# A nanobody against tubulin-specific chaperone A

The helical site on tubulin-specific chaperone A from leotiomyceta posed a mixed chemical problem. Glutamates and an arginine lay close to valines, leucines and tyrosines, so a binder had to cover nonpolar surface while giving the nearby charges polar partners. All structures and effects on binding here were modeled, and none was tested experimentally.

Target sequence: MPSPSPLVIATGAVNRLLKEEASYHKELLAQEAEAKAQEEKIKSGQDDEDGNATYILKQHKMVVEQTRAVFKPLRDRINQAVEKLEDLVASEEKTGNASAEELANAKAALEKAKTEEI

Starting nanobody (VHH): QVQLQESGGGLVQAGESLRLSCAASGGTISDYSMGWFRQAPGKEREFVASINRLDGGTYAMDFVKGRFTISRDNSKNTLYLQMNSLKPEDTAVYYCAASNFHFFSTSESNYDYWGQGTQVTVSS

This is the structural model for those sequences.
């Protein structure tokens, strides 16, 4: 069972957060499509039983808004993880203790995080 | 890594209450975003409620709001679903799930660890 270094742990944290962010973008697109489909049902007069169609639309909109609310605190977490990884990379380059592979992986994660920045 | 075991299901009458438990082992429940899903006969598995890993915030679908409450007890490493005012349409197998994500997800594909489910049957 390997005992990963702080550099490896911090690299993984960045990569996992970026994967999580990408997954929420995909989830949001699907949720927005569902809400739009429900709006179209209401406009066409379909699926209207006891006002249930507007209730279901409200549910879809709530899910969309809750998912949209994830991105700001998630990006804050990403920025914190990136800053920690940057500090570790700088420290390891100074001391020369980290393997070339570990440093390359860390730098790749940082580049990925910069590429996805707005 | 984390293993999940649901319990507390059974047969109840409409209007009654039931509390489901999900005991975790091999991992710490507070390290995960936790959720409950359910699958009624002949239907797809659907999201019911979740609790965020990072801030403990909870989210529940409107069809269960005010009736179902998700909670966790970190000292017992256990997730709960308190189900009040049960209706026949709540009849389903209820699943506990854990995600490495920091926040809730309504997509079952984002949950990495699952229990085997517990049957809840609500008679009218």
């Amino acid at each position: 069972m390997p005992s990963p270094s702080p550099l490896v742990i911090a690299t993984g944290a960045v990569n996992r957060l970026l994967k999580e962010e990408a997954s929420y973008h995909k989830e949001l697109l699907a949720q927005e499509a569902e809400a739009k489909a429900q709006e179209e049902k209401i406009k066409s007069g379909q699926d209207d039983e006891d006002g249930n169609a507007t209730y279901i639309l409200k549910q879809h909109k709530m899910v969309v808004e809750q998912t949209r609310a994830v991105f700001k605190p998630l990006r804050d977490r990403i920025n914190q993880a990136v800053e920690k990884l940057e500090d570790l990379v700088a420290s390891e380059e100074k001391t020369g203790n980290a393997s070339a592979e570990e440093l390359a992986n860390a730098k790749a994660a940082l580049e990925k995080a910069k590429t996805e920045e707005i | 890594q984390v293993q999940l075991q649901e319990s507390g299901g059974g047969l109840v009458q409409a209007g009654e209450s039931l509390r489901l438990s999900c005991a975790a082992s091999g991992g710490t429940i507070s390290d995960y975003s936790m959720g409950w899903f359910r699958q009624a006969p002949g239907k797809e598995r659907e999201f019911v409620a979740s609790i965020n890993r990072l801030d403990g915030g909870t989210y529940a679908m409107d069809f269960v709001k005010g009736r179902f409450t998700i909670s966790r007890d970190n000292s017992k490493n256990t997730l709960y679903l308190q189900m009040n005012s049960l209706k026949p349409e709540d009849t389903a197998v209820y699943y506990c799930a854990a995600s490495n994500f920091h926040f809730f997800s309504t997509s079952e594909s984002n949950y990495d660890y699952w229990g085997q489910g517990t049957q809840v049957t609500v008679s009218s």

Numbering is sequential along each chain, rather than by an antibody scheme. Each round changed the parent, the best design up to that point.

## Round 1: N100Y

Put simply, N100Y was predicted to make the binder stick much less tightly. Asn100, in CDR3, had only grazed the target's Glu20, and with tyrosine the model found no reliable binding pose. The ring may have lacked room, though so faint a contact explained little.

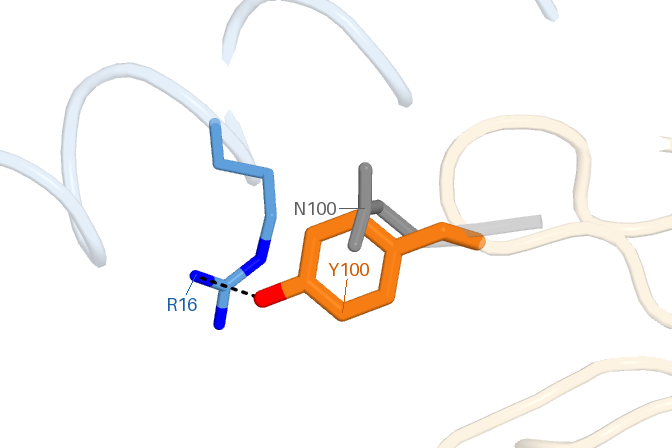
N100Y near the target's Arg16, with the old side chain gray, the new one orange and the target blue. Each close-up shows one of several predicted models, with close polar atoms joined by dashes; the text counts only contacts that most of the models share.

## Round 2: L54D/F103I

The model said L54D/F103I greatly weakened the interface. In the parent, CDR2's Leu54 lay against the target's Arg77, while CDR3's Phe103 covered the target's Val70, Pro73 and Leu74 and hydrogen-bonded through its backbone to Tyr24. The variant had no dependable pose. Isoleucine may have covered that nonpolar patch poorly, but the two changes could not be separated.

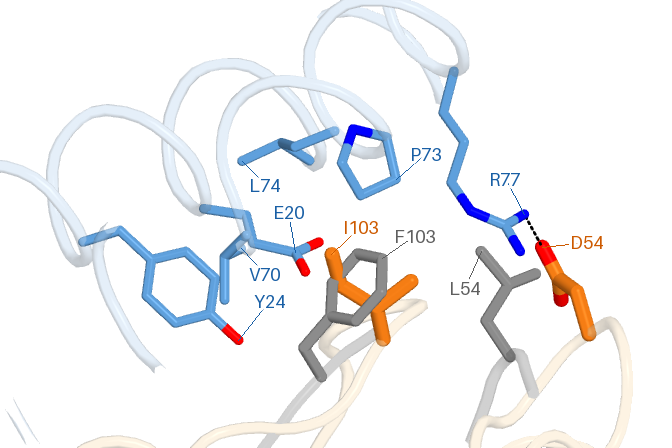
L54D/F103I with the target's Tyr24, Val70, Pro73, Leu74 and Arg77.

## Round 3: H102L

In the H102L variant, the predicted hold on the target was about unchanged. CDR3's Leu102 kept histidine's packing on the target's Leu17 and Arg77 and its backbone bond to Glu20, but lost the side-chain hydrogen bonds to Glu20 and Arg77. Elsewhere, the binder's Phe103 gained a backbone bond to Glu20, and its Asp62 lost one to the target's Tyr55. Histidine's polar bonds thus seemed dispensable, but the parent was retained.

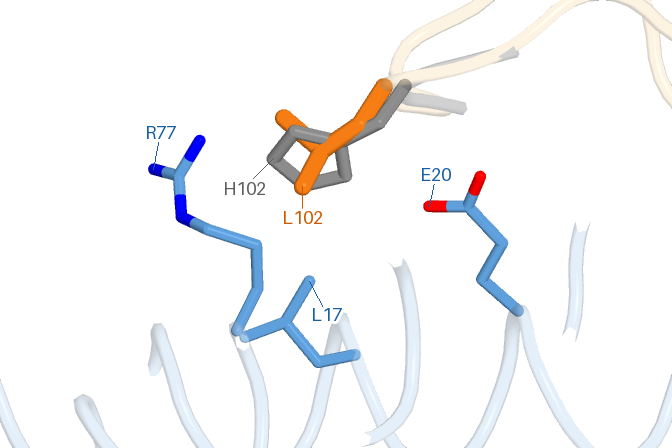
H102L with the target's Leu17, Glu20 and Arg77.

## Round 4: F101V

For F101V, modeled binding deteriorated sharply. CDR3's Phe101 had rested on the target's Glu20, Ser23 and Tyr24, and valine left the placement uncertain. Short and branched close to the backbone, it perhaps could not reach that surface.

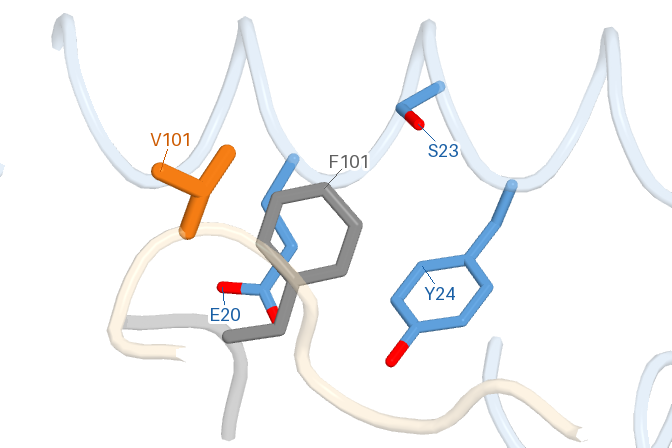
F101V with the target's Glu20, Ser23 and Tyr24.

## Round 5: L54E/F101L

L54E/F101L was predicted to make the binder stick more tightly. The binder's Glu54 still lay along the target's Arg77 and added a salt bridge to it. Its Leu101, longer than valine, kept contact with the target's Glu20 and Tyr24 but left Ser23, while its Phe104 gained packing on Thr67 and Val70. Charge pairing was a plausible contributor, although neither change was tried alone. This variant became the parent.

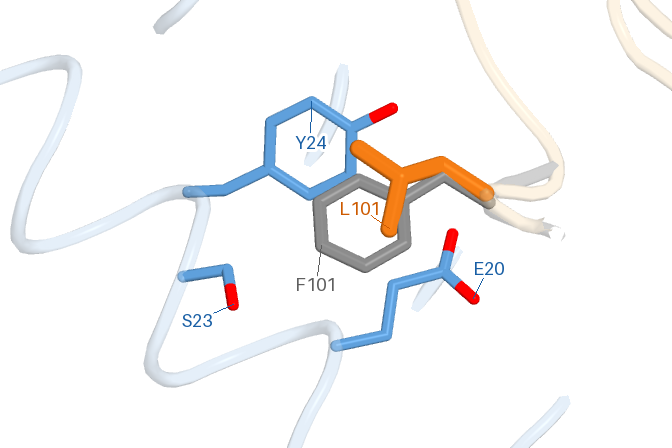
F101L with the target's Glu20, Ser23 and Tyr24.

## Round 6: F103L/S105M

According to the model, F103L/S105M left a far weaker interface. It removed the binder's ring from the target's Val70, Pro73 and Leu74, along with the CDR3 hydroxyl that had bonded to the target's Glu27. No trustworthy pose emerged, and either loss could have been responsible.

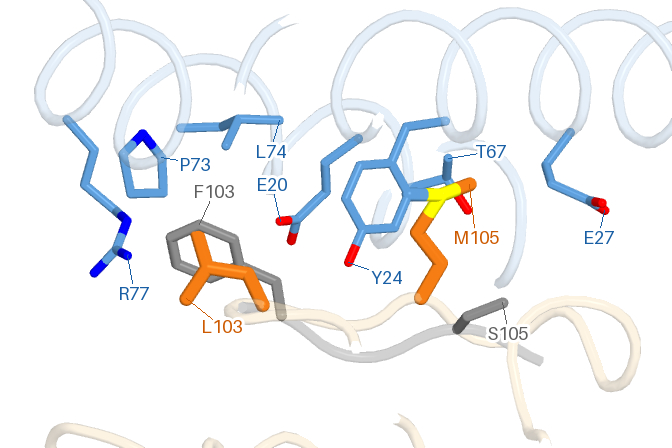
F103L/S105M with the target's Tyr24, Glu27, Pro73 and Leu74.

## Round 7: F104L/S105K

With F104L/S105K, the computed hold was much weaker. CDR3's Phe104 had spanned the target's Gln66, Thr67 and Val70, with a backbone bond to Tyr24. Lysine could in principle have replaced serine's bond to Glu27 with a salt bridge, yet the complex could not be placed reliably. Leucine's smaller surface and lysine's length were both possible causes.

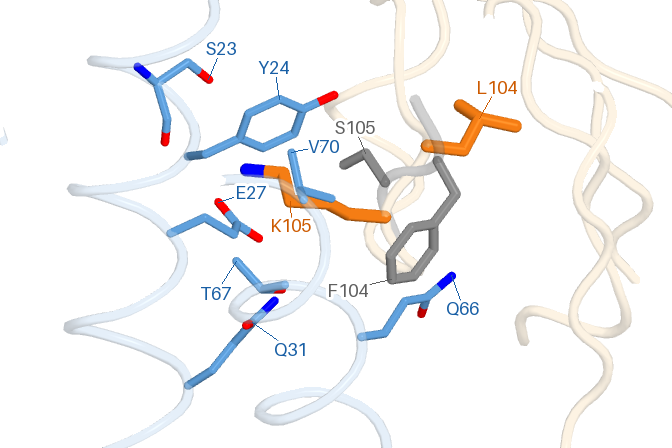
F104L/S105K with the target's Tyr24, Glu27, Gln66, Thr67 and Val70.

## Round 8: S105R

For S105R, binding probably deteriorated greatly, and the model settled on no convincing pose. Here the binder's Ser105 was changed alone. Although arginine complemented the charge of the target's Glu27, the position appeared to suit a small hydrogen-bond donor better than a long cation.

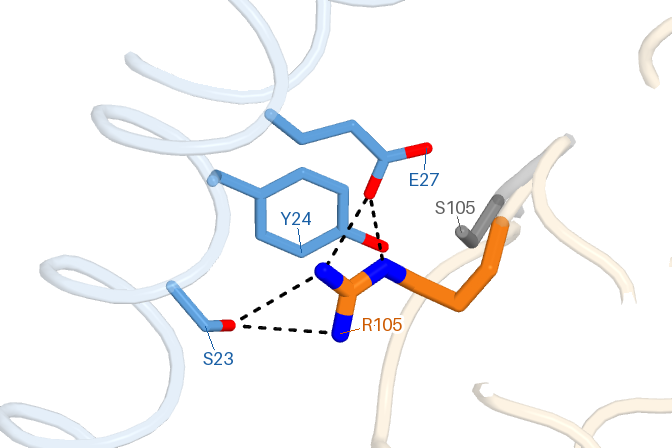
S105R with the target's Ser23, Tyr24 and Glu27.

## Round 9: F103Y

Put simply, F103Y gave tighter predicted binding. The binder's Tyr103 preserved the packing on the target's Val70, Pro73 and Leu74 and the backbone bond to Tyr24, and now also leaned on Tyr24. Its neighbor Phe104 exchanged the target's Val70 for Val63. No hydrogen bond appeared for the new hydroxyl, so the benefit may have come from a closer fit of the ring. F103Y was carried forward in the new parent.

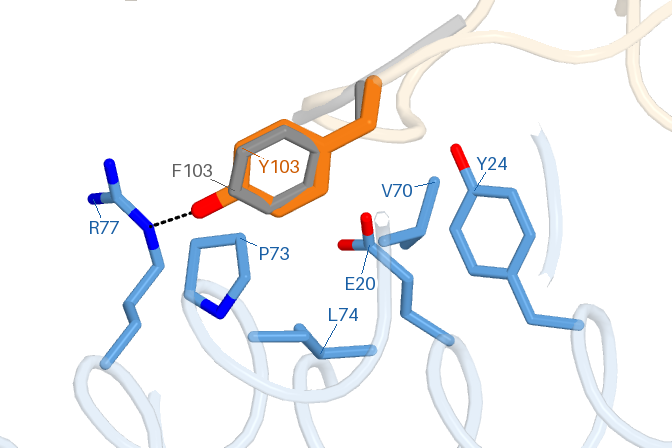
F103Y with the target's Tyr24, Val70, Pro73 and Leu74.

## Round 10: L101Y/S105A

The model said L101Y/S105A weakened the interface severely. The binder's Tyr101 kept the target's Glu20 and Tyr24 and regained Ser23, but Ala105 could not hydrogen-bond to Glu27 and merely brushed it and Tyr24. The binder's Phe104 also lost its backbone bond to Tyr24 and its packing on Val63. Since a ring had been tolerated at 101, the missing serine hydroxyl was a reasonable, unproven suspect.

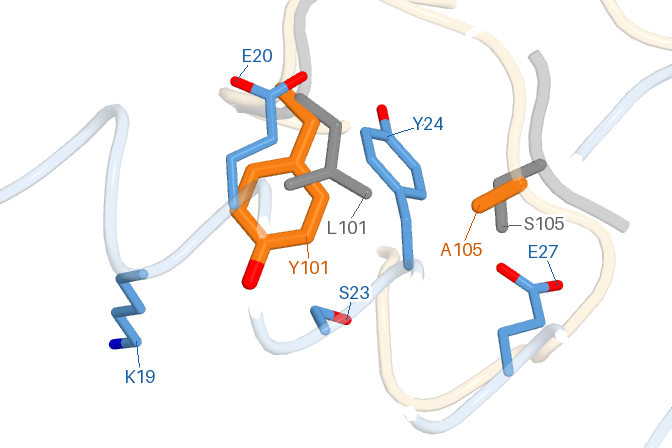
L101Y/S105A with the target's Glu20, Ser23, Tyr24 and Glu27.

## Round 11: E54D/Y103V

In the E54D/Y103V variant, the expected hold was far weaker, with no credible pose. Aspartate shortened the binder side chain that had paired with the target's Arg77, and valine removed the ring from Tyr24, Val70, Pro73 and Leu74. As in round 2, aspartate came with loss of that ring, leaving its own effect unknown.

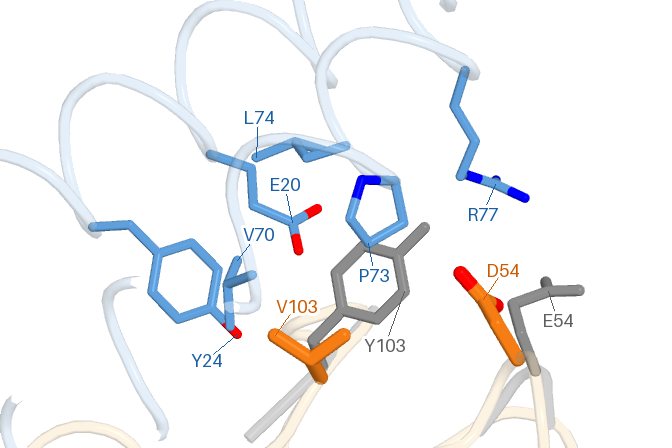
E54D/Y103V with the target's Tyr24, Val70, Pro73, Leu74 and Arg77.

## Round 12: F104L/S105N

For F104L/S105N, predicted binding fell steeply. The binder's Phe104 had covered the target's Val63 and Gln66, and its Ser105 had bonded to Glu27. Asparagine could still donate a hydrogen bond, but the pose became uncertain. Its extra bulk, the loss of the neighboring ring, or both may have been costly.

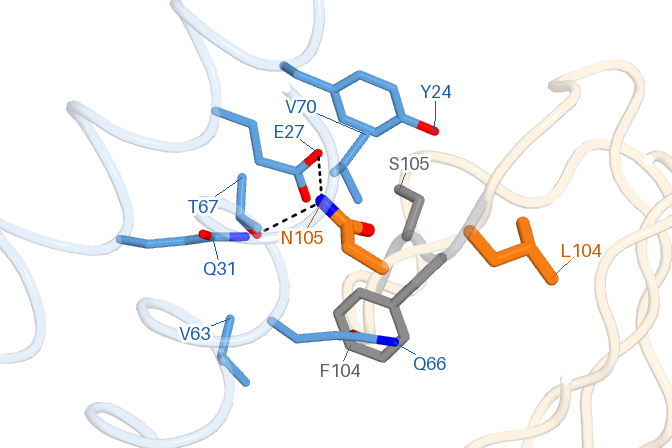
F104L/S105N with the target's Glu27, Val63 and Gln66.

## Round 13: Y59F/F104W

Y59F/F104W was predicted to make the binder stick far less tightly. In CDR2, Phe59 added the target's Met62 and Val63 to tyrosine's contact with Gln66. The binder's Trp104 kept Gln66 and the backbone bond to Tyr24 but lost Val63, and its Tyr103 stopped packing on Tyr24. The larger ring may have disturbed CDR3, though Y59F could not be excluded as a cause.

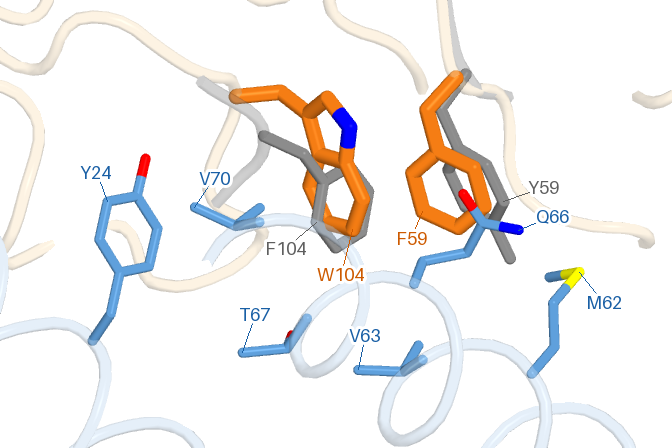
Y59F/F104W with the target's Tyr24, Met62, Val63 and Gln66.

## Round 14: F104W/N110D

In the model, F104W/N110D greatly weakened the interface and yielded no reliable pose. CDR3's Asn110 had hydrogen-bonded to the target's Glu27, which aspartate would be expected to repel. Tryptophan again replaced the binder's phenylalanine beside the target's Val63 and Gln66, so charge and bulk were both candidate explanations.

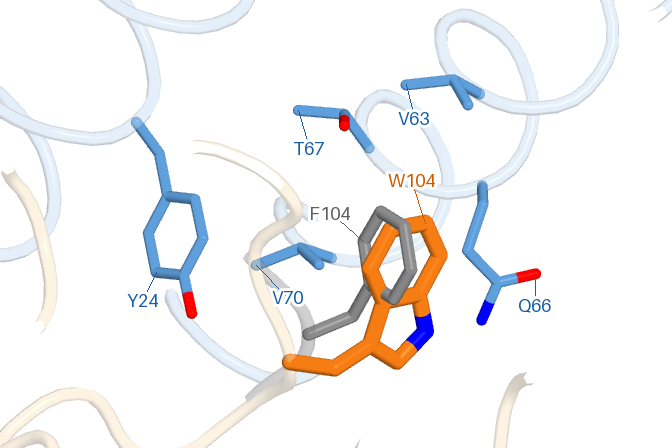
F104W laid onto the parent's pose, with the target's Tyr24, Val63 and Gln66.

## Round 15: G57A

In the G57A variant, the modeled hold stayed about the same. Neither glycine nor alanine at this CDR2 position made lasting contact with the target, so the added methyl group apparently had little to gain or disrupt. The parent was kept.

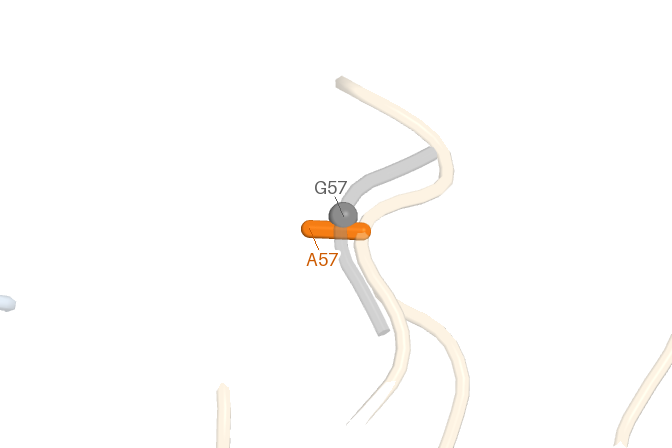
G57A, with no target residue near enough to be drawn.

## Round 16: S105D/N110L

For S105D/N110L, binding probably became much worse, and the pose was unresolved. The binder's Ser105 and Asn110 had both hydrogen-bonded to the target's Glu27. Aspartate brought a like charge and leucine offered no side-chain donor, which plausibly left that carboxylate poorly satisfied.

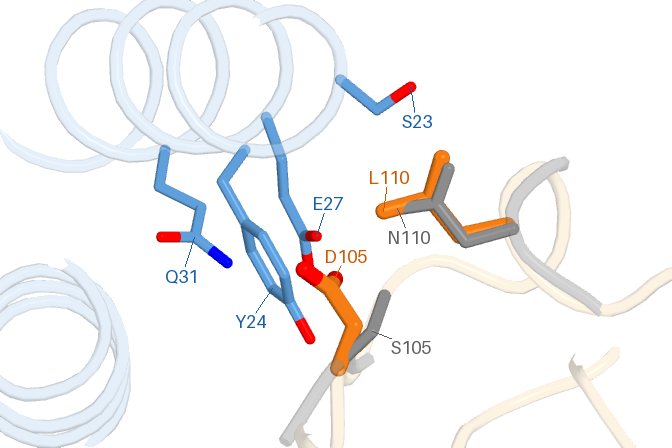
S105D/N110L laid onto the parent's pose, with the target's Ser23, Tyr24, Glu27 and Gln31.

## What the predictions favored

The best design came from round 9 and carried L54E/F101L/F103Y. Its predicted binding was far better than the starting nanobody's, with moderate confidence in the modeled interface.

Final sequence: QVQLQESGGGLVQAGESLRLSCAASGGTISDYSMGWFRQAPGKEREFVASINREDGGTYAMDFVKGRFTISRDNSKNTLYLQMNSLKPEDTAVYYCAASNLHYFSTSESNYDYWGQGTQVTVSS

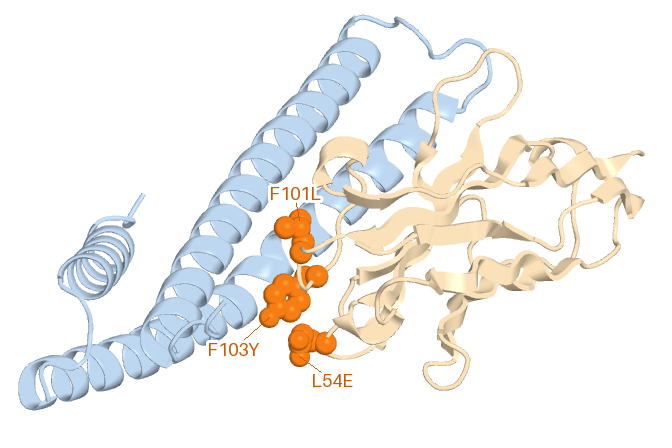
The final complex, with the target pale blue, the binder pale orange and the changed side chains as orange spheres.

CDR3 carried most of the interface. The predictions favored an aromatic ring at binder position 103, preferably tyrosine, over the target's Val70, Pro73 and Leu74, and phenylalanine at 104 against Val63 and Gln66. Small, neutral donors, the binder's Ser105 and Asn110, suited the target's Glu27. Binder position 102 accepted histidine or leucine, while leucine at 101 and glutamate at 54, facing the target's Arg77, were favored as a pair. The binder's Tyr59 and framework residues 61 to 63 covered the target's helix from Tyr55 to Gln66, but were barely explored.

The clearest things to avoid were tyrosine at binder position 100, valine at 101 and arginine at 105. The predictions also disfavored aliphatic residues at 103, leucine or tryptophan at 104, and other replacements of Ser105 or Asn110, though that evidence came only from paired changes.